Biochemist: This site on Myroides superoxide dismutase mixes acidic and basic side chains with aromatic and aliphatic patches. How does a two-helix minibinder satisfy them all?

The target is MKRIKSLNLVLYFLAFLAASCGKKNDLVEVEIPKRETFIVEKKSALGQEKVKTKQGPFDMNPLAFQYEELSELFKPEEMALHYGEIHLSYANRLNTAIHNTPFVTDSLVGILTKVTPAQVEINHLASAYYNHNFFWQSISKETTTSPNTTLSAMITSSFGSYNNLKAEITRMAVEFEGSGWLWLIADHRNNLTLLTTENNTNPITLRLGKPLLVIDLWEHAYLASYKNDKEKYIKALLPHLNWEFANRRLSEQ

The starting binder is MAGLSREERREILAEILLELFDEARAAVRSIRAQARSSEGVSPASRKNLEAIREEIIEVIRRLEAL

Predicted structure:
């Protein structure tokens, strides 16, 4: 399994992330990005850099972009609510729920694979925290990321073409009722499948394969910018899917 | 402008509150089921409901201020 090496954040480094008690979310993370060449690097007026958990082994992973850098996709204040309040709440509540349990030393994926049906609150909170972590990595401020050769071949084999994949994503998202998530997963035979999950369930707890990308279909994810027009939301989101992240996930074990 | 209008803030805060009510309902159902069992209500369930209550109160306060 390959990881982002050295890129790291020093390890990942999300450097500081390291500073956040040394824990990393298992799925993720990322890392020291290459030196950025942004024409403008702005602090978020909405306090993005201050989004941190109160205590506990899990903290917020910094976004790879400032809220304003995704303004073509989501209004910055909507991002502040989604990342800085909704997602942060799940992280804080997870830390509280696992306090004084054996889970305090587990990775997030470790919790998701160990939690029992009777531990409904920990399952719910860990799943919600995981799904949102995954969503932020599934989108990019850049619209130029693309599947690598391996993932492109899998897309062609499973869907016929990249355009067919996009059409199927759009159809499934528009037809989905209620709140949930739309996942691209690689199954145990390395075929690609699209899967919707209700509420905060996910492929890890369902044991359905390796997630590569996710799209958030909860109304809070699109209501402020798109109202109830899910098709407009998905059409805006598709160019922003982070295929660089999906490529790395496919190559890691 | 990059900010939300007052109407947009009311809409998304109301949605967040509705989602919190759904979580509160699920948490109360879990507590009721545990209260029927011989093991009783777990500390995690009580802490989860307390956290949801605190968030509901704060979102309501923000909605009232708009």
């Amino acid at each position: 399994m390959k990881r982002i090496k050295s890129l790291n954040l020093v390890l990942y480094f999300l450097a500081f992330l390291a500073a956040s008690c040394g824990k990393k979310n298992d799925l993720v993370e990322v890392e020291i990005p290459k030196r950025e060449t942004f024409i403008v690097e702005k602090k978020s007026a909405l306090g993005q850099e201050k989004v941190k958990t109160k205590q506990g082994p899990f903290d917020m992973n910094p976004l790879a972009f400032q809220y304003e850098e995704l303004s073509e996709l989501f209004k910055p204040e909507e991002m502040a609510l989604h990342y800085g309040e909704i997602h942060l709440s799940y992280a804080n509540r997870l830390n509280t729920a696992i306090h004084n349990t054996p889970f305090v030393t587990d990775s997030l994926v470790g919790i998701l694979t160990k939690v029992t049906p009777a531990q409904v609150e920990i399952n719910h909170l860990a799943s919600a925290y995981y799904n949102h972590n995954f969503f932020w990595q599934s989108i990019s401020k850049e619209t130029t990321t693309s599947p690598n050769t391996t993932l492109s071949a899998m897309i062609t084999s499973s869907f016929g073409s990249y355009n067919n994949l996009k059409a199927e994503i759009t159809r499934m998202a528009v037809e989905f009722e209620g709140s949930g998530w739309l996942w691209l997963i690689a199954d145990h035979r390395n075929n690609l499948t699209l899967l919707t999950t209700e509420n905060n369930t996910n492929p890890i707890t369902l044991r359905l394969g390796k997630p590569l990308l996710v799209i958030d279909l909860w109304e809070h994810a699109y209501l402020a910018s798109y109202k109830n027009d899910k098709e407009k939301y998905i059409k805006a989101l598709l160019p922003h899917l982070n295929w660089e992240f999906a490529n790395r996930r496919l190559s890691e074990q | 402008m990059a900010g939300l209008s007052r109407e947009e803030r009311r809409e998304i805060l109301a949605e967040i509150l509705l989602e919190l009510f759904d979580e509160a309902r699920a948490a109360v159902r879990s507590i009721r089921a545990q209260a029927r069992s011989s093991e009783g209500v777990s500390p995690a369930s009580r802490k989860n409901l307390e956290a949801i209550r605190e968030e509901i109160i704060e979102v309501i306060r923000r909605l009232e201020a708009l």

Structural biologist: Its first helix runs from target Lys75 past His220 to Tyr90, and its second lies along Ser89 and Arg93. Residues numbered above 66 belong to the target, the rest to the binder. Every structure and outcome here is computed, with no experimental confirmation. Each design is compared with the parent sequence, the best so far.

Biochemist: Is p.Asn48Phe with p.Glu55Met, both in helix 2, an improvement or a regression?

Structural biologist: A predicted regression. Phe48 lies against target Glu121, His124 and Leu125, and Met55 against Arg93, but the old hydrogen bonds to Arg93 and Ser89, respectively, disappear. Binder Glu23 also loses Tyr90. Nonpolar contact seems a poor substitute for this polar network.

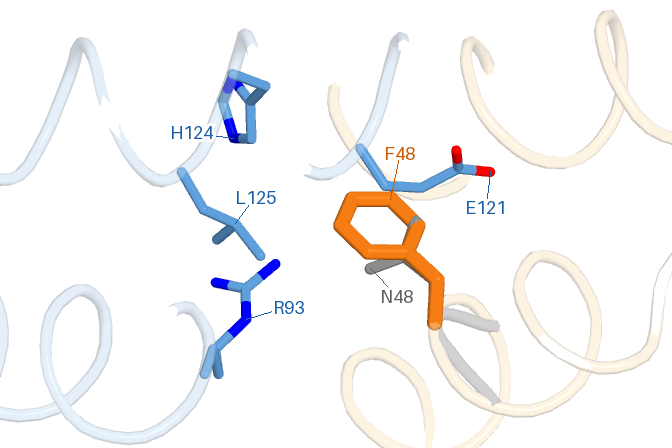
The p.Asn48Phe site near Arg93, Glu121, His124 and Leu125, with poses overlaid, the old side chain gray, the new orange and target residues blue. Only one of the repeated predictions is pictured each time, with dashes for its possible hydrogen bonds; a bond that most other predictions lack is treated as absent in the text.

Biochemist: Judge p.Ile16Phe in helix 1 with p.Glu55Asp: does binding drop?

Structural biologist: Yes, predicted binding drops sharply. Phe16 keeps isoleucine's contact with target Ile86 and adds Ser89, while Asp55 keeps the Ser89 hydrogen bond and gains an Arg93 salt bridge. However, binder Ser45 and Asn48 lose hydrogen bonds, so the pair may disturb helix 2.

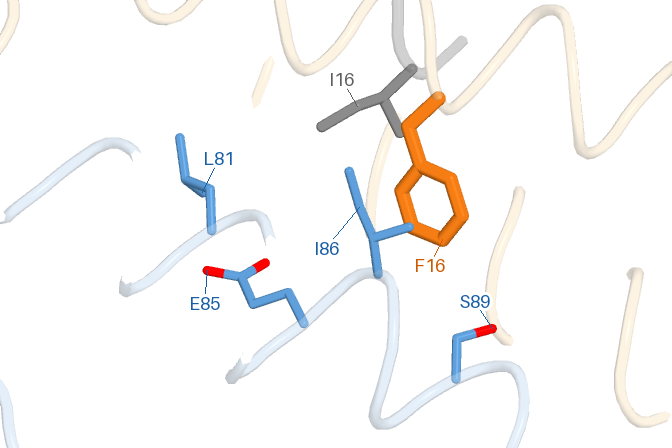
The p.Ile16Phe site with target Leu81, Glu85, Ile86 and Ser89.

Biochemist: Should p.Glu15Pro with p.Ile16Leu count as a gain of binding?

Structural biologist: No, a large loss is predicted. Glu15 touches target Glu219, His220 and Leu223, whereas proline retains only Glu219. Leu16 adds Trp218 to Ile86, but the binder shifts and Leu4 loses its hold. Proline, lacking an amide hydrogen, may distort helix 1.

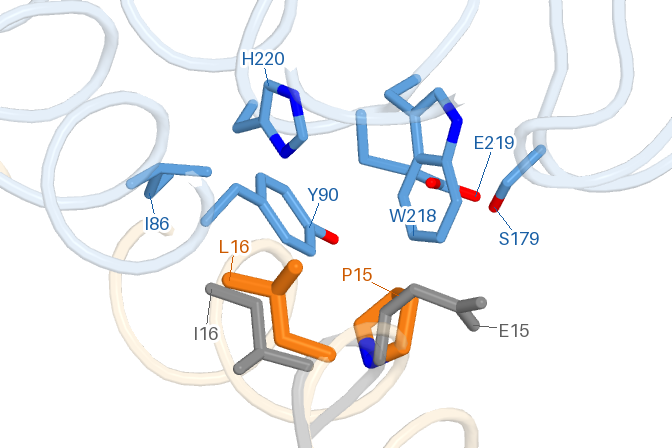
Overlaid poses for p.Glu15Pro and p.Ile16Leu near target Ile86, Trp218, Glu219 and His220.

Biochemist: Classify p.Glu15Ala with p.Ala26Val, both in helix 1: enhancing, neutral or detrimental?

Structural biologist: Enhancing, as modelled, so this becomes the parent sequence. Alanine only grazes target Glu219 and Leu223, but removes a carboxylate beside the acidic Glu219. Val26 brushes Val120, where alanine had no stable partner. Relieved repulsion is plausible, though either mutation could be responsible.

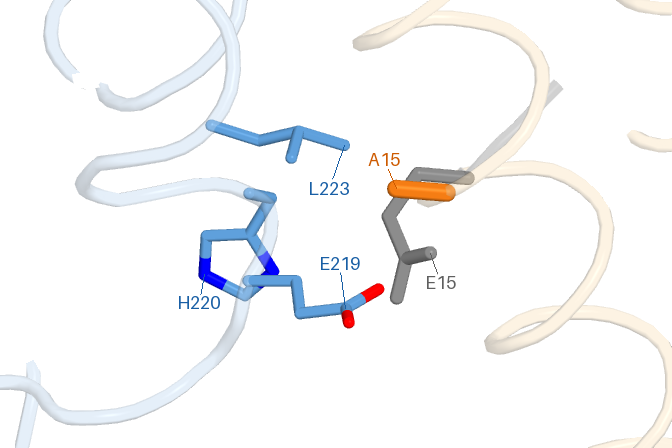
The p.Glu15Ala site with target Glu219, His220 and Leu223.

Biochemist: After p.Ser30Tyr in helix 1 and p.Ala51Lys in helix 2, does it bind more or less avidly?

Structural biologist: Much less avidly, by prediction. Serine hardly reaches target Glu121, whereas Tyr30 rests on it and Val120. Lys51 keeps alanine's Arg93 contact and adds Thr96. These additions don't explain the loss, although lysine beside arginine could be repulsive.

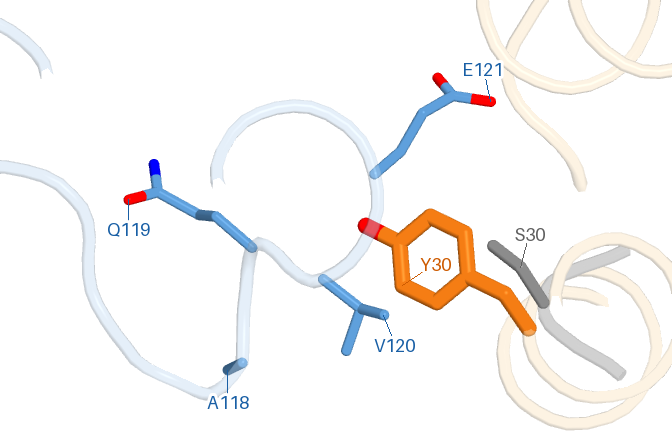
The p.Ser30Tyr site with target Val120 and Glu121.

Biochemist: Do p.Ile12Asn and p.Ala27Leu, along helix 1, make the association less stable?

Structural biologist: No, computed stability is about the same, and the parent sequence stays. Asn12 keeps target Ala224 but gives up Leu81, a natural partner for isoleucine. Leu27 newly reaches Glu121 as the binder shifts, so loss and gain may cancel.

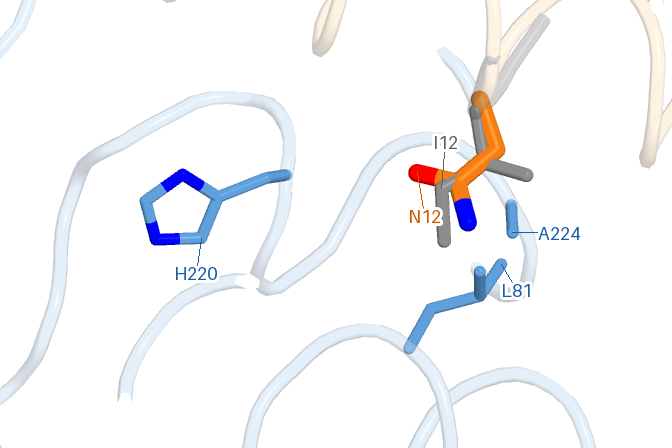
Overlaid poses for p.Ile12Asn near target Leu81, His220 and Ala224.

Biochemist: Is p.Leu4Tyr, in the N-terminal loop, with p.Ala15Phe a step forward or back?

Structural biologist: A long step back in predicted binding. Tyr4 adds target Ala224 and exchanges a backbone-mediated hydrogen bond with Glu77 for one to Glu78's backbone. Phe15 presses on Glu219, His220 and Leu223. The rings may be too bulky, since the binder moves and Ile12 leaves Leu81.

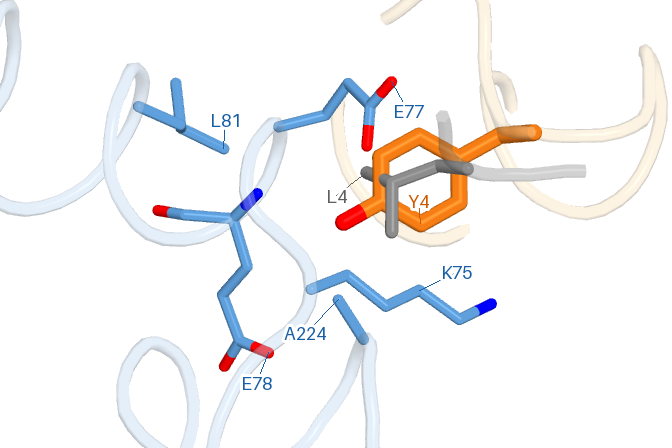
The p.Leu4Tyr site with target Lys75, Glu77, Glu78 and Ala224.

Biochemist: Does binding drop with p.Glu19Gln and p.Glu23Lys, midway along helix 1?

Structural biologist: Yes, steeply in the prediction, which finds no reliable bound arrangement. In the parent sequence, Glu19 touches target Trp218 and hydrogen-bonds to His220, while Glu23 hydrogen-bonds to Tyr90 and His124 and pairs with Arg93. Lysine would bring positive charge up to that arginine.

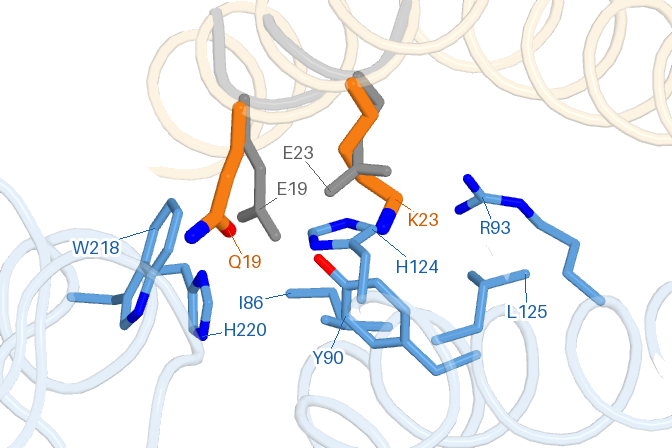
The p.Glu19Gln and p.Glu23Lys variant laid onto the parent pose near target Tyr90, Arg93, His124, Trp218 and His220.

Biochemist: Does p.Glu23Lys with p.Arg62Leu, late in helix 2, gain binding?

Structural biologist: No, it is predicted to lose heavily, again without a credible pose. Leucine cannot form Arg62's salt bridge to target Glu85, but the shared Lys23 is the likelier culprit.

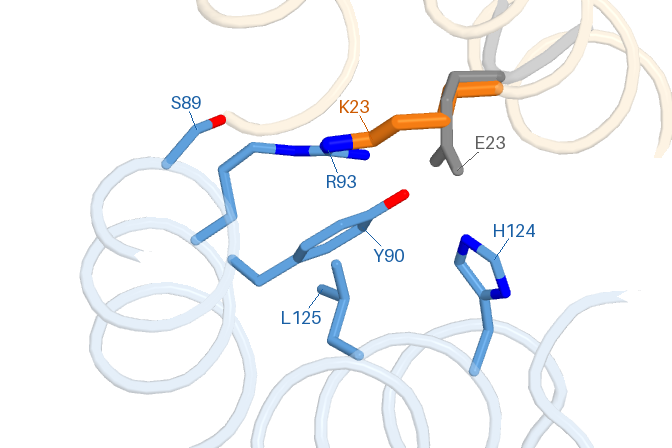
The p.Glu23Lys variant laid onto the parent pose near target Tyr90, Arg93 and His124.

Biochemist: How would you classify p.Glu11Asp with p.Ala27Thr, both in helix 1?

Structural biologist: As enhancing predicted affinity, and both carry forward into the parent sequence. Asp11 keeps glutamate's contact with target Leu223 and adds a Lys227 salt bridge, perhaps because the shorter chain places its charge better. Thr27 just reaches Glu121, unlike alanine, and binder Ala44 settles against Thr96. Neither mutation earns sole credit.

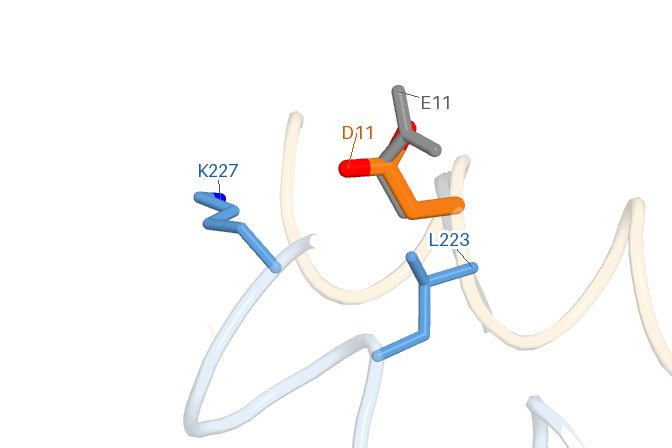
The p.Glu11Asp site with target Leu223 and Lys227.

Biochemist: With p.Glu19Thr and p.Glu23Gln, is binding more or less avid?

Structural biologist: Apparently neither; modelled binding is unchanged, so the parent sequence stays. Thr19 preserves the hydrogen bond to target His220, trading Trp218 for Tyr90. Gln23 loses the salt bridge but hydrogen-bonds to Ser89 and Arg93, still touching Tyr90 and His124. Neutral polar groups seem sufficient here, at least together.

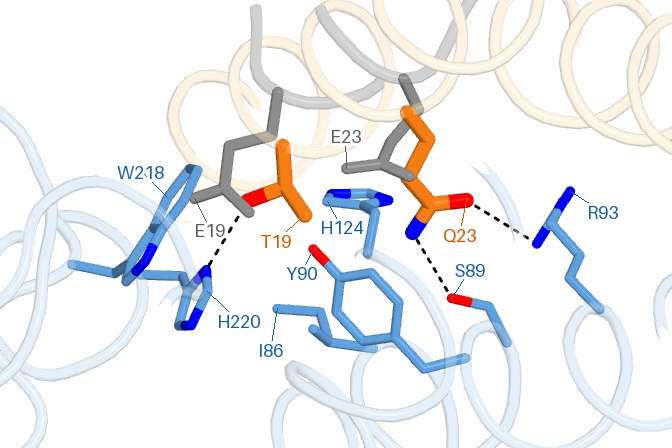
The p.Glu19Thr and p.Glu23Gln sites with target Ser89, Tyr90, Arg93, His124 and His220.

Biochemist: Do p.Ala2Pro and p.Leu4Ser, in the loop, destabilize the association?

Structural biologist: Yes, it is predicted to be less stable. Pro2 loses alanine's faint contacts, and Ser4 only skims target Lys75, where leucine lies against Lys75 and Glu77. Salt bridges from binder Arg9 and Asp11 also break, suggesting that the loop steadies this end.

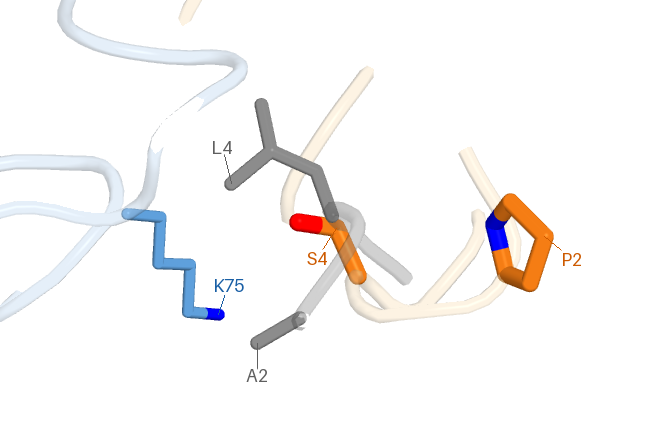
Overlaid poses for p.Ala2Pro and p.Leu4Ser near target Lys75.

Biochemist: Is p.Val26His with p.Glu55Thr an improvement or a regression?

Structural biologist: A large predicted regression. In this parent sequence, Val26 rests on target His124 and Glu55 hydrogen-bonds to Ser89. Neither replacement finds a lasting partner; histidine may fit poorly, and threonine may be too short.

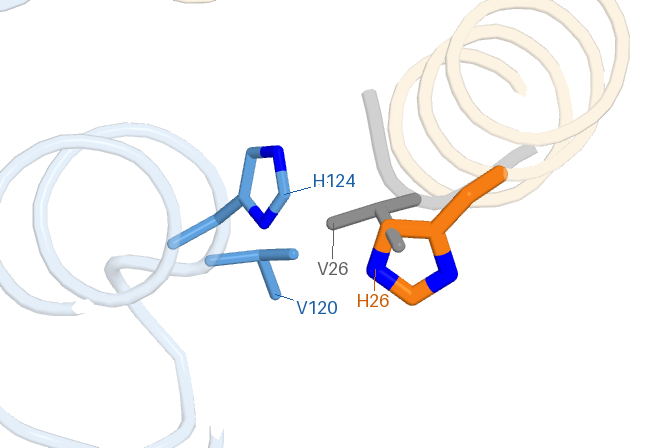
The p.Val26His site with target Val120 and His124.

Biochemist: Judge p.Glu23Lys with p.Glu55Arg: does binding fall?

Structural biologist: Yes, predicted binding collapses, with no trustworthy pose. Two acids near target Arg93 and Ser89 become bases. Lys23 gives this result with each partner mutation, which strongly suggests that positive charge is unwelcome there.

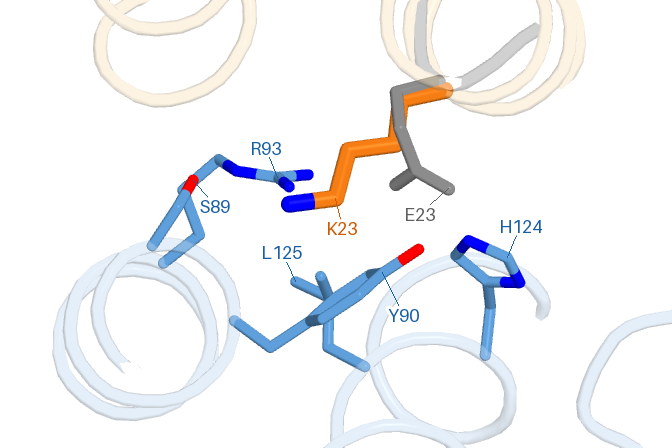
The p.Glu23Lys variant laid onto the parent pose near target Ser89, Tyr90 and Arg93.

Biochemist: Should p.Glu8Gln with p.Ser30Arg, at opposite ends of helix 1, count as a gain?

Structural biologist: No, the computed loss is large. Gln8 gives up the salt bridge to target Lys75 and hydrogen-bonds to Ala224's backbone. Arg30 reaches Val120 and pairs with Glu121, which serine only grazes. But the binder shifts, and Glu23 and Val26 no longer pack against His124, which may outweigh the new bridge.

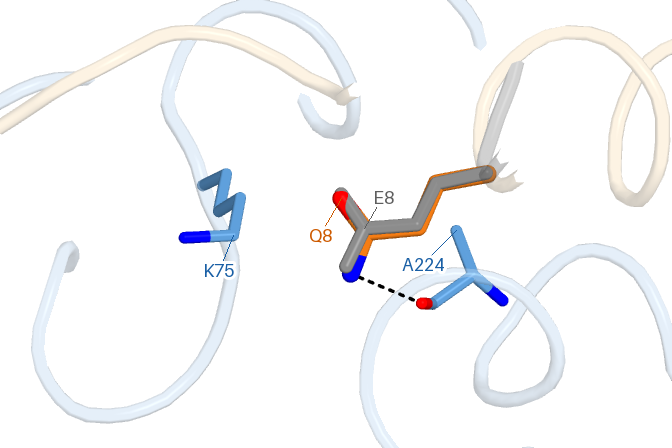
Overlaid poses for p.Glu8Gln near target Lys75 and Ala224.

Biochemist: Is p.Glu19Gly with p.Glu55Gln enhancing, neutral or detrimental?

Structural biologist: Strongly detrimental to predicted affinity. Gln55 preserves the hydrogen bond to target Ser89, but Gly19 loses His220 and scarcely meets Trp218. Glycine also tends to loosen helices, so I suspect it, though the mutations aren't separated.

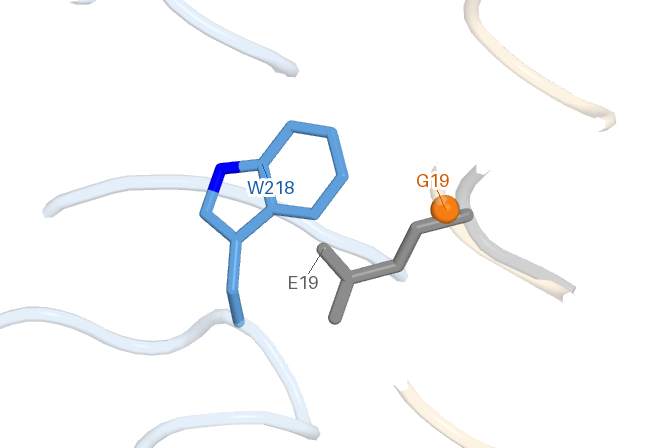
The p.Glu19Gly site with target Trp218.

Biochemist: After p.Thr27Ala and p.Glu55Lys, does it bind more or less avidly?

Structural biologist: Far less avidly, the prediction suggests. Ala27 gives up threonine's light touch on target Glu121, and Lys55 exchanges the Ser89 hydrogen bond for a Glu85 salt bridge. Binder Val26 and Ala44 lose His124 and Thr96, respectively, so the new bridge may come at the expense of fit.

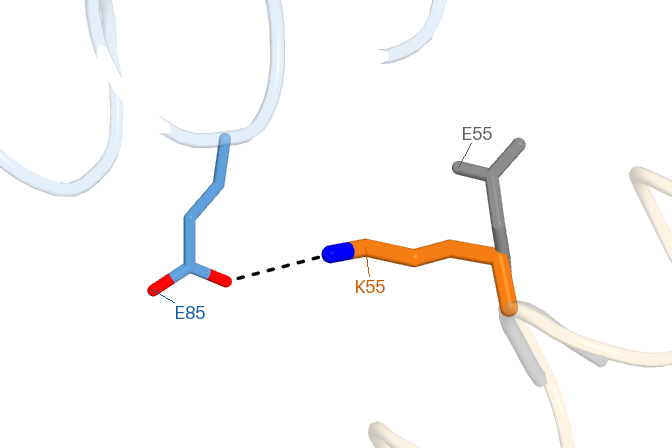
Overlaid poses for p.Glu55Lys near target Glu85.

Biochemist: Which design comes out best?

Structural biologist: The one carrying p.Glu11Asp, p.Glu15Ala, p.Ala26Val and p.Ala27Thr. Its interface is confidently modelled, and its predicted binding is far better than the starting binder's.

Its sequence is MAGLSREERRDILAAILLELFDEARVTVRSIRAQARSSEGVSPASRKNLEAIREEIIEVIRRLEAL

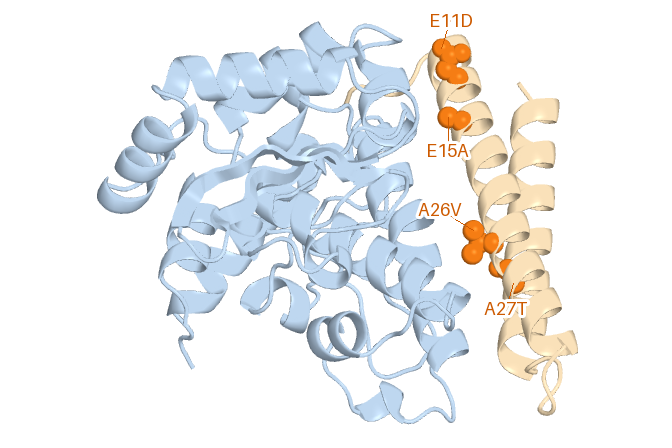
The final complex, with the target pale blue, the binder pale orange and side chains differing from the start as orange spheres.

Biochemist: What does this target want from a binder?

Structural biologist: The predictions favor a polar center, with binder positions 19 and 23 hydrogen-bonding around target His220, Tyr90 and Arg93. Glutamates serve, as does the threonine and glutamine pair. Around them, they favor complementary charges: Glu8, Arg9, Asp11 and Arg62 facing target Lys75, Glu77, Lys227 and Glu85, respectively.

Modest aliphatic side chains suit positions 4, 16 and 26, against target Lys75, Ile86 and His124, while position 12 appears more tolerant. The best design also has small, uncharged Ala15 beside target Glu219, and Thr27 near Glu121. In helix 2, the predictions favor keeping Asn48 by Arg93 and Glu55 by Ser89; every design replacing either fares worse.

Because mutations come in pairs, these preferences remain inferences. The clearest thing to avoid is lysine at position 23, followed by proline or glycine within helix 1 and bulky residues at 4, 15, 16 or 30, where extra contacts accompany weaker predicted binding.